# Fitting a minibinder to a bacterial pyrophosphokinase

A patch of protein surface that mixes hydrocarbon side chains, charges and exposed backbone poses an awkward chemical problem. A binder must cover the oily parts while supplying partners for any polar groups it takes away from water. Here the patch belongs to 2-amino-4-hydroxy-6-hydroxymethyldihydropteridine pyrophosphokinase from a Magnetococcales bacterium.

The target sequence is: MIAGGGRVLAVVWIGIGSNLDAPVRRCCQAVTTMARHPRINLLDVSSFYRTQPVGLGRQPWFVNAVVRIATPLPPLALLRVLQRLEFRSGRNRCRETKNGPRPLDLDLLLYEQRVLRHSLLHLPHPEIPHRRFVLEPLAEISPRLPHPVLGKTIDLLLKETDDTSRVEMIASRLGWCVTGLPRR

The 66-residue starting binder is: DPIEEMGELHGFTDEQKAVFKSLRNATKKVLELMKKLGYSEEERNKVRVKAKILSLYIFADFVEGR

Here is the predicted structure of the unmutated complex.
Amino acid sequence: MIAGGGRVLAVVWIGIGSNLDAPVRRCCQAVTTMARHPRINLLDVSSFYRTQPVGLGRQPWFVNAVVRIATPLPPLALLRVLQRLEFRSGRNRCRETKNGPRPLDLDLLLYEQRVLRHSLLHLPHPEIPHRRFVLEPLAEISPRLPHPVLGKTIDLLLKETDDTSRVEMIASRLGWCVTGLPRR
Amino acid sequence: DPIEEMGELHGFTDEQKAVFKSLRNATKKVLELMKKLGYSEEERNKVRVKAKILSLYIFADFVEGR
């Protein structure tokens, strides 16, 4: 938790994904919108990664990233903010098809070390250990973060995952190499 | 050099790669000066994050169009 100005801020990791027209720009816009939100302090943003879709082979590649933020919002309130951002980007869950275009996905991955099994929200996100497109960007910005249920660090989960999906870093090295800032 | 590798992956010109190299170098210089001026690690990190976001927008313009 980060204390600032007498408020208790929670550290949170959010997954970002898009495979619709201009997915890199859509992910950039999501990052910027979160950075400007009055209840969100953007702490870090991962590289953008390209993930080859599994299945029929004609579907667009996904662009994925993870952000680390600080927020005073509790988990369900934050979830509502993320859902509103998804909706404003043109996401319509009622009309989505399996493996169809996704204008923007925002996933709540971890909220501090909270473990929550609510009908609307699971924390930590249950897919973290199973999806390389989550683990790669998450390990980039927070390799030593312990998973609150499994007890392993994110870099160890990435090393151990049996997900063989192709995930390629496409846009990161340009901005990250200027300092020795520790990743969290 | 990761900028060279990314540039080859995406077919960037030497001028496009130079934009990213200039941003990397300018950011490094700014962070060094801020440290000498007594800025905290947290304050310098805000600059790193802004530089990352700028580089990602420039990348988006080069690969997806403005």

Every structure and every verdict on binding below comes from computation, not measurement. Each candidate is made from the parent, the best design so far, and compared with it.

## p.Phe20Leu and p.Lys35Glu

How do p.Phe20Leu and p.Lys35Glu together change affinity? They are predicted to raise it, so this candidate becomes the parent.

In the binder's second helix, Phe20 rests on target Leu174, which the smaller leucine only grazes. Neither residue at binder position 35 makes steady contact. The binder shifts, bringing its Met6 onto target Met169 and Ile170 and drawing its Phe59 off target Val24 and Ile170. This reseating may help, but neither mutation can be credited alone.

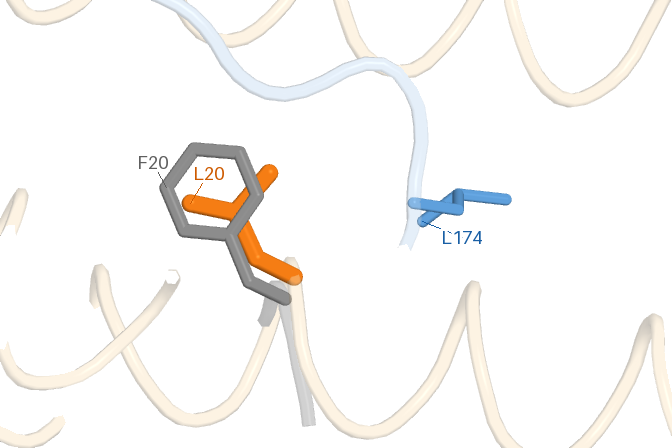
Binder p.Phe20Leu beside target Leu174, with the old side chain gray, the new one orange and the target blue. In every panel, a dashed line is a polar contact in that particular model; only those that persist from model to model count as bonds in the text.

## p.Leu9Lys

Is the effect of p.Leu9Lys on affinity positive, negative or null? The prediction is positive, and the mutation is carried forward.

Leu9, in the binder's first helix, lies against target Ile170. Lysine instead forms a salt bridge with target Glu168 and a hydrogen bond to the backbone of Met169. A long side chain with a positive tip seems well suited to this polar stretch of strand.

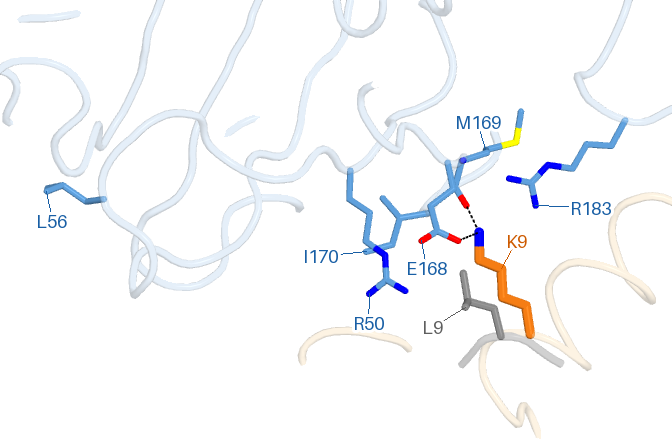
Binder p.Leu9Lys with target Glu168, Met169 and Ile170.

## p.Tyr57Ala

You need a binder at least as good as the parent. Does p.Tyr57Ala clear that bar? No, its predicted binding falls short.

From the binder's third helix, Tyr57 packs against target Cys28 and hydrogen-bonds to Thr32. Alanine scarcely reaches Cys28, and the binder moves. Losing both ring and hydroxyl probably weakens the hold on this target helix.

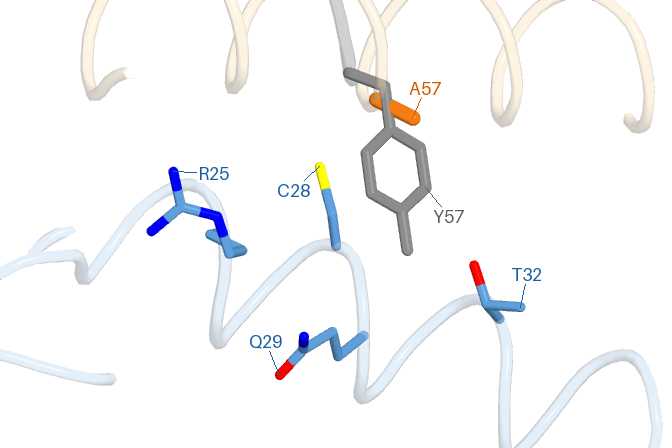
Binder p.Tyr57Ala with target Arg25, Cys28, Gln29 and Thr32.

## p.Leu20Glu

Suppose someone swaps in p.Leu20Glu. Is that an upgrade? No, it is predicted to be a large downgrade.

In the current parent, binder Leu20 sits on target Leu174. Glutamate gives up that contact and merely brushes target Ser172, while binder Ile3 also leaves Leu174. Phenylalanine and leucine can both cover a hydrocarbon surface, whereas a carboxylate presumably prefers water.

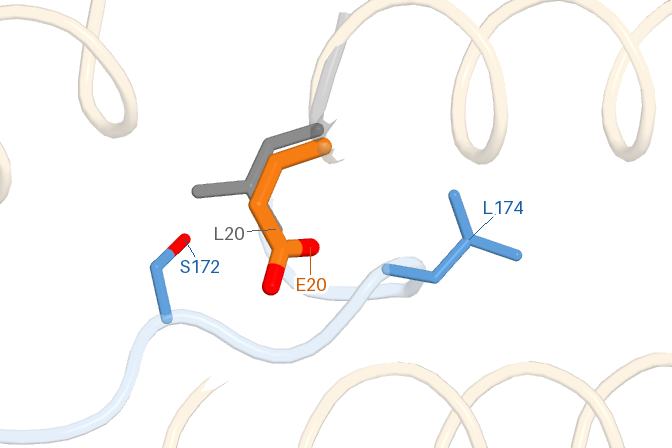
Binder p.Leu20Glu with target Ser172 and Leu174.

## p.Leu56Ile

Is it true that the p.Leu56Ile candidate and the parent bind about equally? No, the candidate is predicted to bind far worse.

Leu56, in the binder's third helix, nestles among target Val45, Phe48, Ala171, Ser172 and Arg173. Isoleucine keeps only Phe48 and Arg173, and binder Lys9 and His10 lose their hydrogen bonds to the target backbone. The side chains are isomers, so the likely trouble is shape: isoleucine branches closer to the backbone.

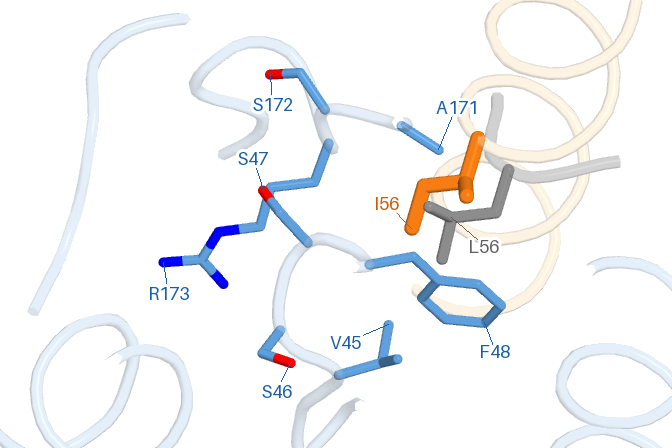
Binder p.Leu56Ile with target Val45, Phe48, Ala171, Ser172 and Arg173.

## p.Leu56Met

How does p.Leu56Met change affinity? It lowers it sharply in the prediction.

Unbranched methionine retains target Val45 and Phe48 but loses Ala171, Ser172 and Arg173, and the binder slides. Like isoleucine, it is hydrophobic yet apparently fails to bridge from the target's strand residues to the neighboring loop.

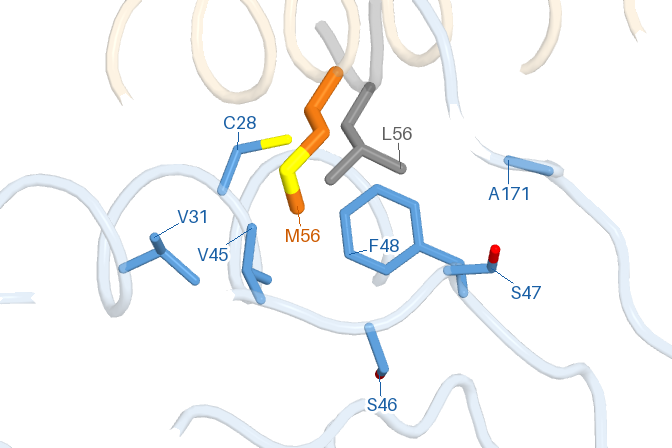
Binder p.Leu56Met with target Val45, Phe48 and Ala171.

## p.Ala60Ile

Is the effect of p.Ala60Ile positive, negative or null? The computed effect is strongly negative.

Ala60, one turn farther along the binder helix, presses against target Val24 and Arg25. With isoleucine, no reliable bound arrangement emerges, so its contacts are unknown. The helices may approach too closely to admit more than a small side chain.

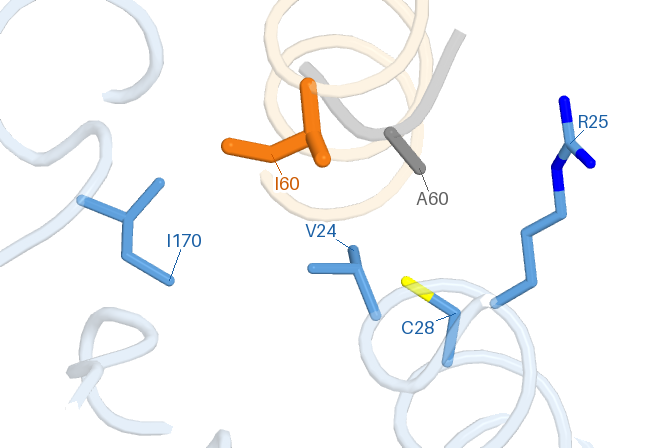
Binder p.Ala60Ile with target Val24, Arg25 and Cys28.

## p.Ala60Leu

If you need to match the parent, will p.Ala60Leu do? No, it is expected to fall far short.

Leucine suits a helix better than isoleucine does, yet the binder again cannot be placed with confidence. That points to bulk against target Val24 and Arg25, rather than branching, as the likely shared problem.

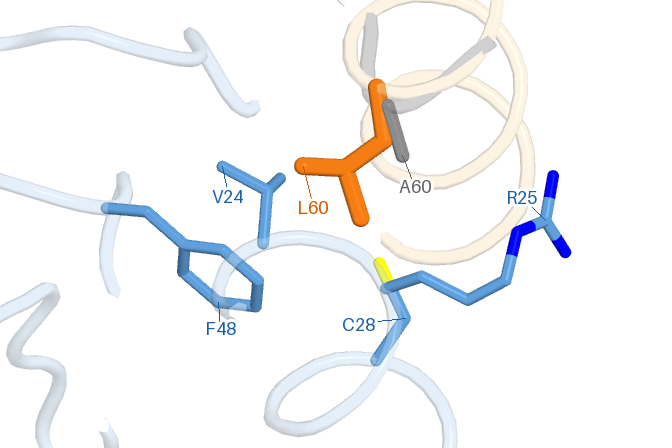
Binder p.Ala60Leu, laid onto the parent's pose, with target Val24, Arg25 and Cys28.

## p.Leu23Val

Would swapping in p.Leu23Val be an upgrade? No, it is a predicted downgrade.

Leu23, in the binder's second helix, touches target Trp176 only lightly, and valine has no steady target contact. The binder shifts, and its Thr27 also leaves Trp176. So faint an original contact hardly explains the result; valine may also disturb the binder's own packing.

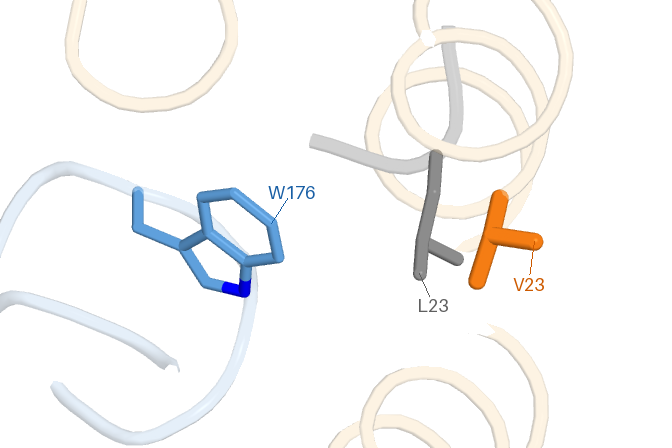
Binder p.Leu23Val beside target Trp176.

## p.His10Met and p.Glu64Phe

Someone claims that a candidate with p.His10Met and p.Glu64Phe binds about as well as the parent. True or false? False, since it is modelled as binding far worse.

Binder His10 packs on target Ile170 and hydrogen-bonds to its backbone. At the end of the third helix, binder Glu64 hydrogen-bonds to the backbone of target Val24 and Arg25, where a helix begins and a negative charge is generally welcome. The nonpolar replacements are poor substitutes for such bonds, and no trustworthy complex appears. Either mutation, or both, could be responsible.

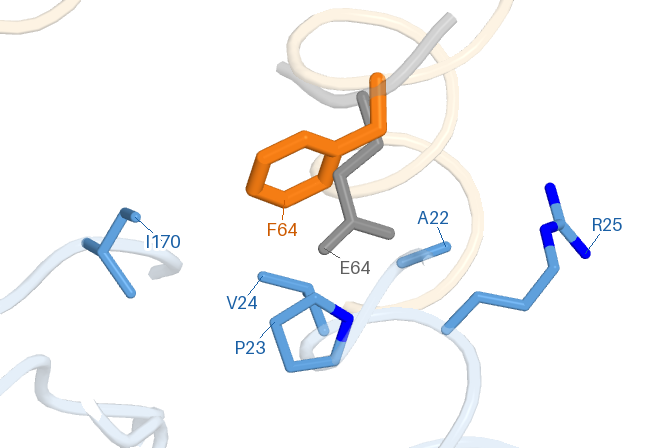
Binder p.Glu64Phe, laid onto the parent's pose, with target Ala22, Pro23, Val24 and Arg25.

## p.Asp1Pro and p.Ala51Gln

What do p.Asp1Pro and p.Ala51Gln do to affinity? Together they are predicted to lower it greatly.

Binder position 1 has no lasting target contact before or after. Ala51, in the third helix, sits against target Trp176, a contact glutamine loses. The binder repositions, and its Lys9 loses the bond to target Met169. The longer, polar glutamine is a plausible cause, but it is not tested alone.

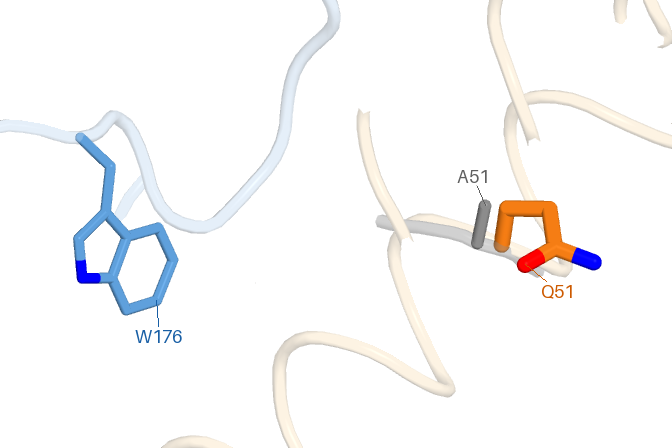
Binder p.Ala51Gln beside target Trp176.

## p.Arg24Met and p.Phe59Met

Is the joint effect of p.Arg24Met and p.Phe59Met positive, negative or null? It is computed to be negative.

Binder position 24 packs on target Trp176 either way. At binder position 59, flexible methionine trades the ring's contacts with target Ala171 and Ser172 for Phe48, Ile170 and Val178. The binder resettles and loses the bond from its Lys9 to target Met169. The new packing seems not to repay the losses, though the mutations cannot be judged separately.

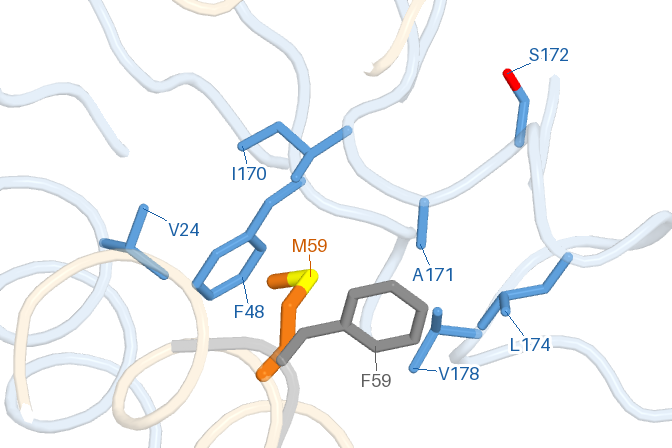
Binder p.Phe59Met with target Phe48, Ile170, Ala171, Ser172 and Val178.

## p.Lys52Asp

You again need at least the parent's affinity. Does p.Lys52Asp deliver? Yes, it is predicted to surpass it, and it becomes the parent.

Lys52, in the binder's third helix, forms a salt bridge with target Asp44 but also lies near the positive target Arg173. Aspartate sacrifices the bridge and puts its own negative charge near Asp44. In exchange, it packs on Arg173 without repelling it and hydrogen-bonds to the backbone of target Leu174. Suiting this loop apparently matters more than the salt bridge.

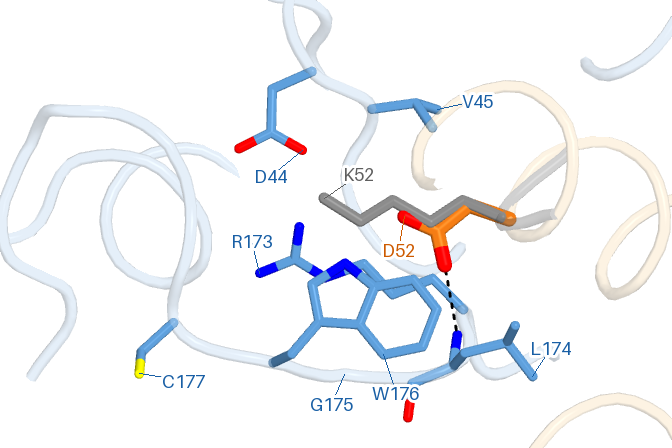
Binder p.Lys52Asp with target Asp44, Arg173 and Leu174.

## p.Leu56Phe

Suppose p.Leu56Phe is swapped in. Is that an upgrade? The prediction is more of a wash, so the parent stays.

Phenylalanine preserves leucine's contacts with target Val45, Phe48, Ala171 and Ser172, and adds Ser47 and Arg173. Meanwhile, binder Ser55 loses its hydrogen bond to the Ser172 backbone, so gains and losses may cancel. Unlike isoleucine and methionine, the ring still reaches Ala171 and Ser172, which may be why it is tolerated.

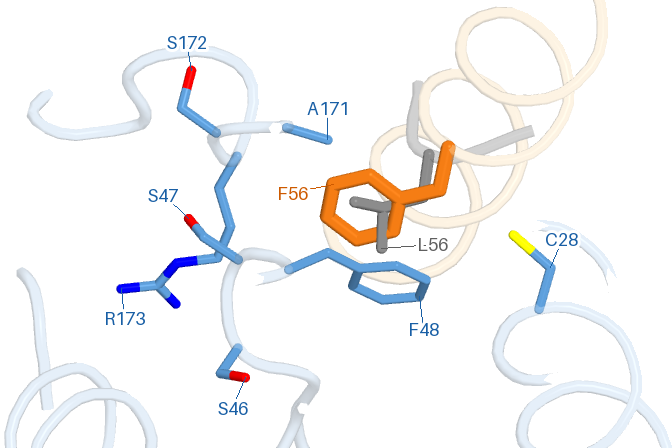
Binder p.Leu56Phe with target Ser47, Phe48, Ala171, Ser172 and Arg173.

## p.Ile53Val

Is it fair to say that the p.Ile53Val candidate and the parent bind about equally? No, the candidate is expected to bind worse.

Ile53, in the binder's third helix, packs against target Val31. Valine, one carbon shorter, only skims target Val31, Thr32, Leu42 and Val45. The looser fit probably outweighs a new salt bridge between binder Arg48 and target Asp44.

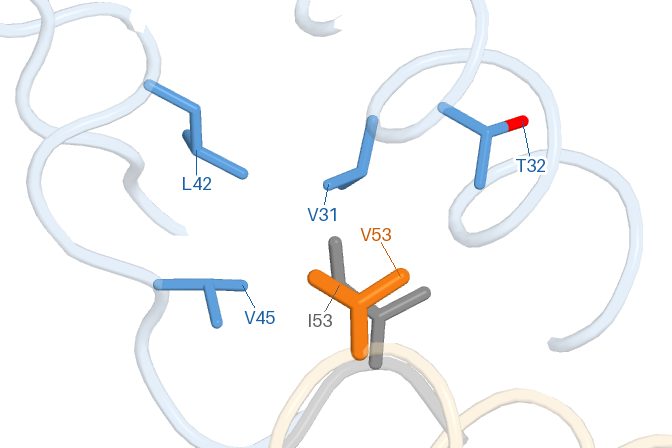
Binder p.Ile53Val with target Val31, Thr32, Leu42 and Val45.

## p.Ile53Trp and p.Leu56Trp

How do p.Ile53Trp and p.Leu56Trp change affinity? They are predicted to lower it steeply.

The parent fits Ile53 against target Val31 and Leu56 against target Val45, Phe48, Ala171 and Ser172. With tryptophan at both binder positions, no dependable docking is found. Two large rings probably overfill the space, although either alone is untested.

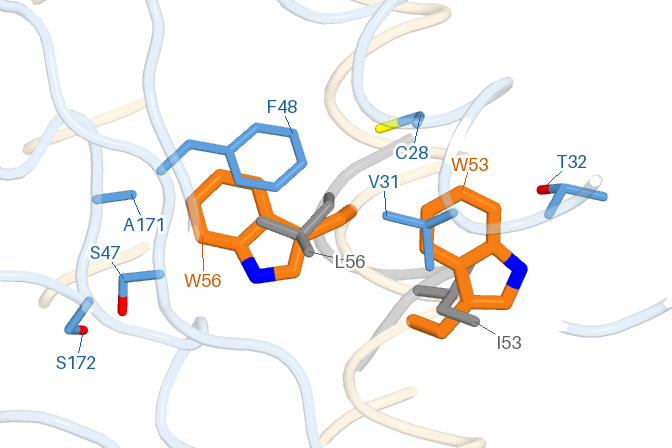
Binder p.Ile53Trp and p.Leu56Trp with target Val31, Phe48, Ala171 and Ser172.

## What this target wants

The best design carries p.Leu9Lys, p.Phe20Leu, p.Lys35Glu and p.Lys52Asp. Its interface is confidently modelled, and its predicted binding is far better than that of the starting design.

Its sequence is: DPIEEMGEKHGFTDEQKAVLKSLRNATKKVLELMEKLGYSEEERNKVRVKADILSLYIFADFVEGR

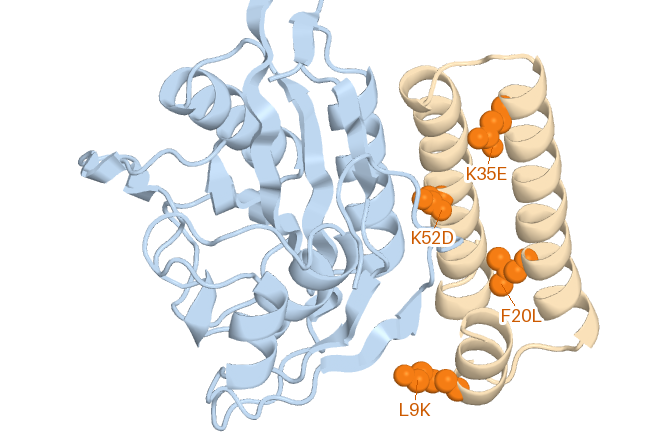
The final complex, with the target pale blue, the binder pale orange and side chains that differ from the start as orange spheres.

The predictions favor a closely fitted third helix on the binder. It needs isoleucine's reach at position 53 for target Val31, leucine or phenylalanine at 56 against target Val45, Phe48, Ala171 and Ser172, tyrosine at 57 for target Cys28 and Thr32, and little alanine at 60 against target Val24 and Arg25. In the second helix, leucine is preferred to glutamate at position 20 and to valine at 23.

Around this core, the predictions favor polar side chains that engage the target's backbone as well as its charges: binder Lys9 at target Glu168 and Met169, and binder Asp52 at target Arg173 and Leu174. Binder His10 and Glu64 also bond to backbone and look worth keeping, though they are changed only as a pair.

The modelling argues against bulk at binder position 60, a negative charge at 20, trimming 53 or 57, isoleucine or methionine at 56, and tryptophan at 53 and 56 together.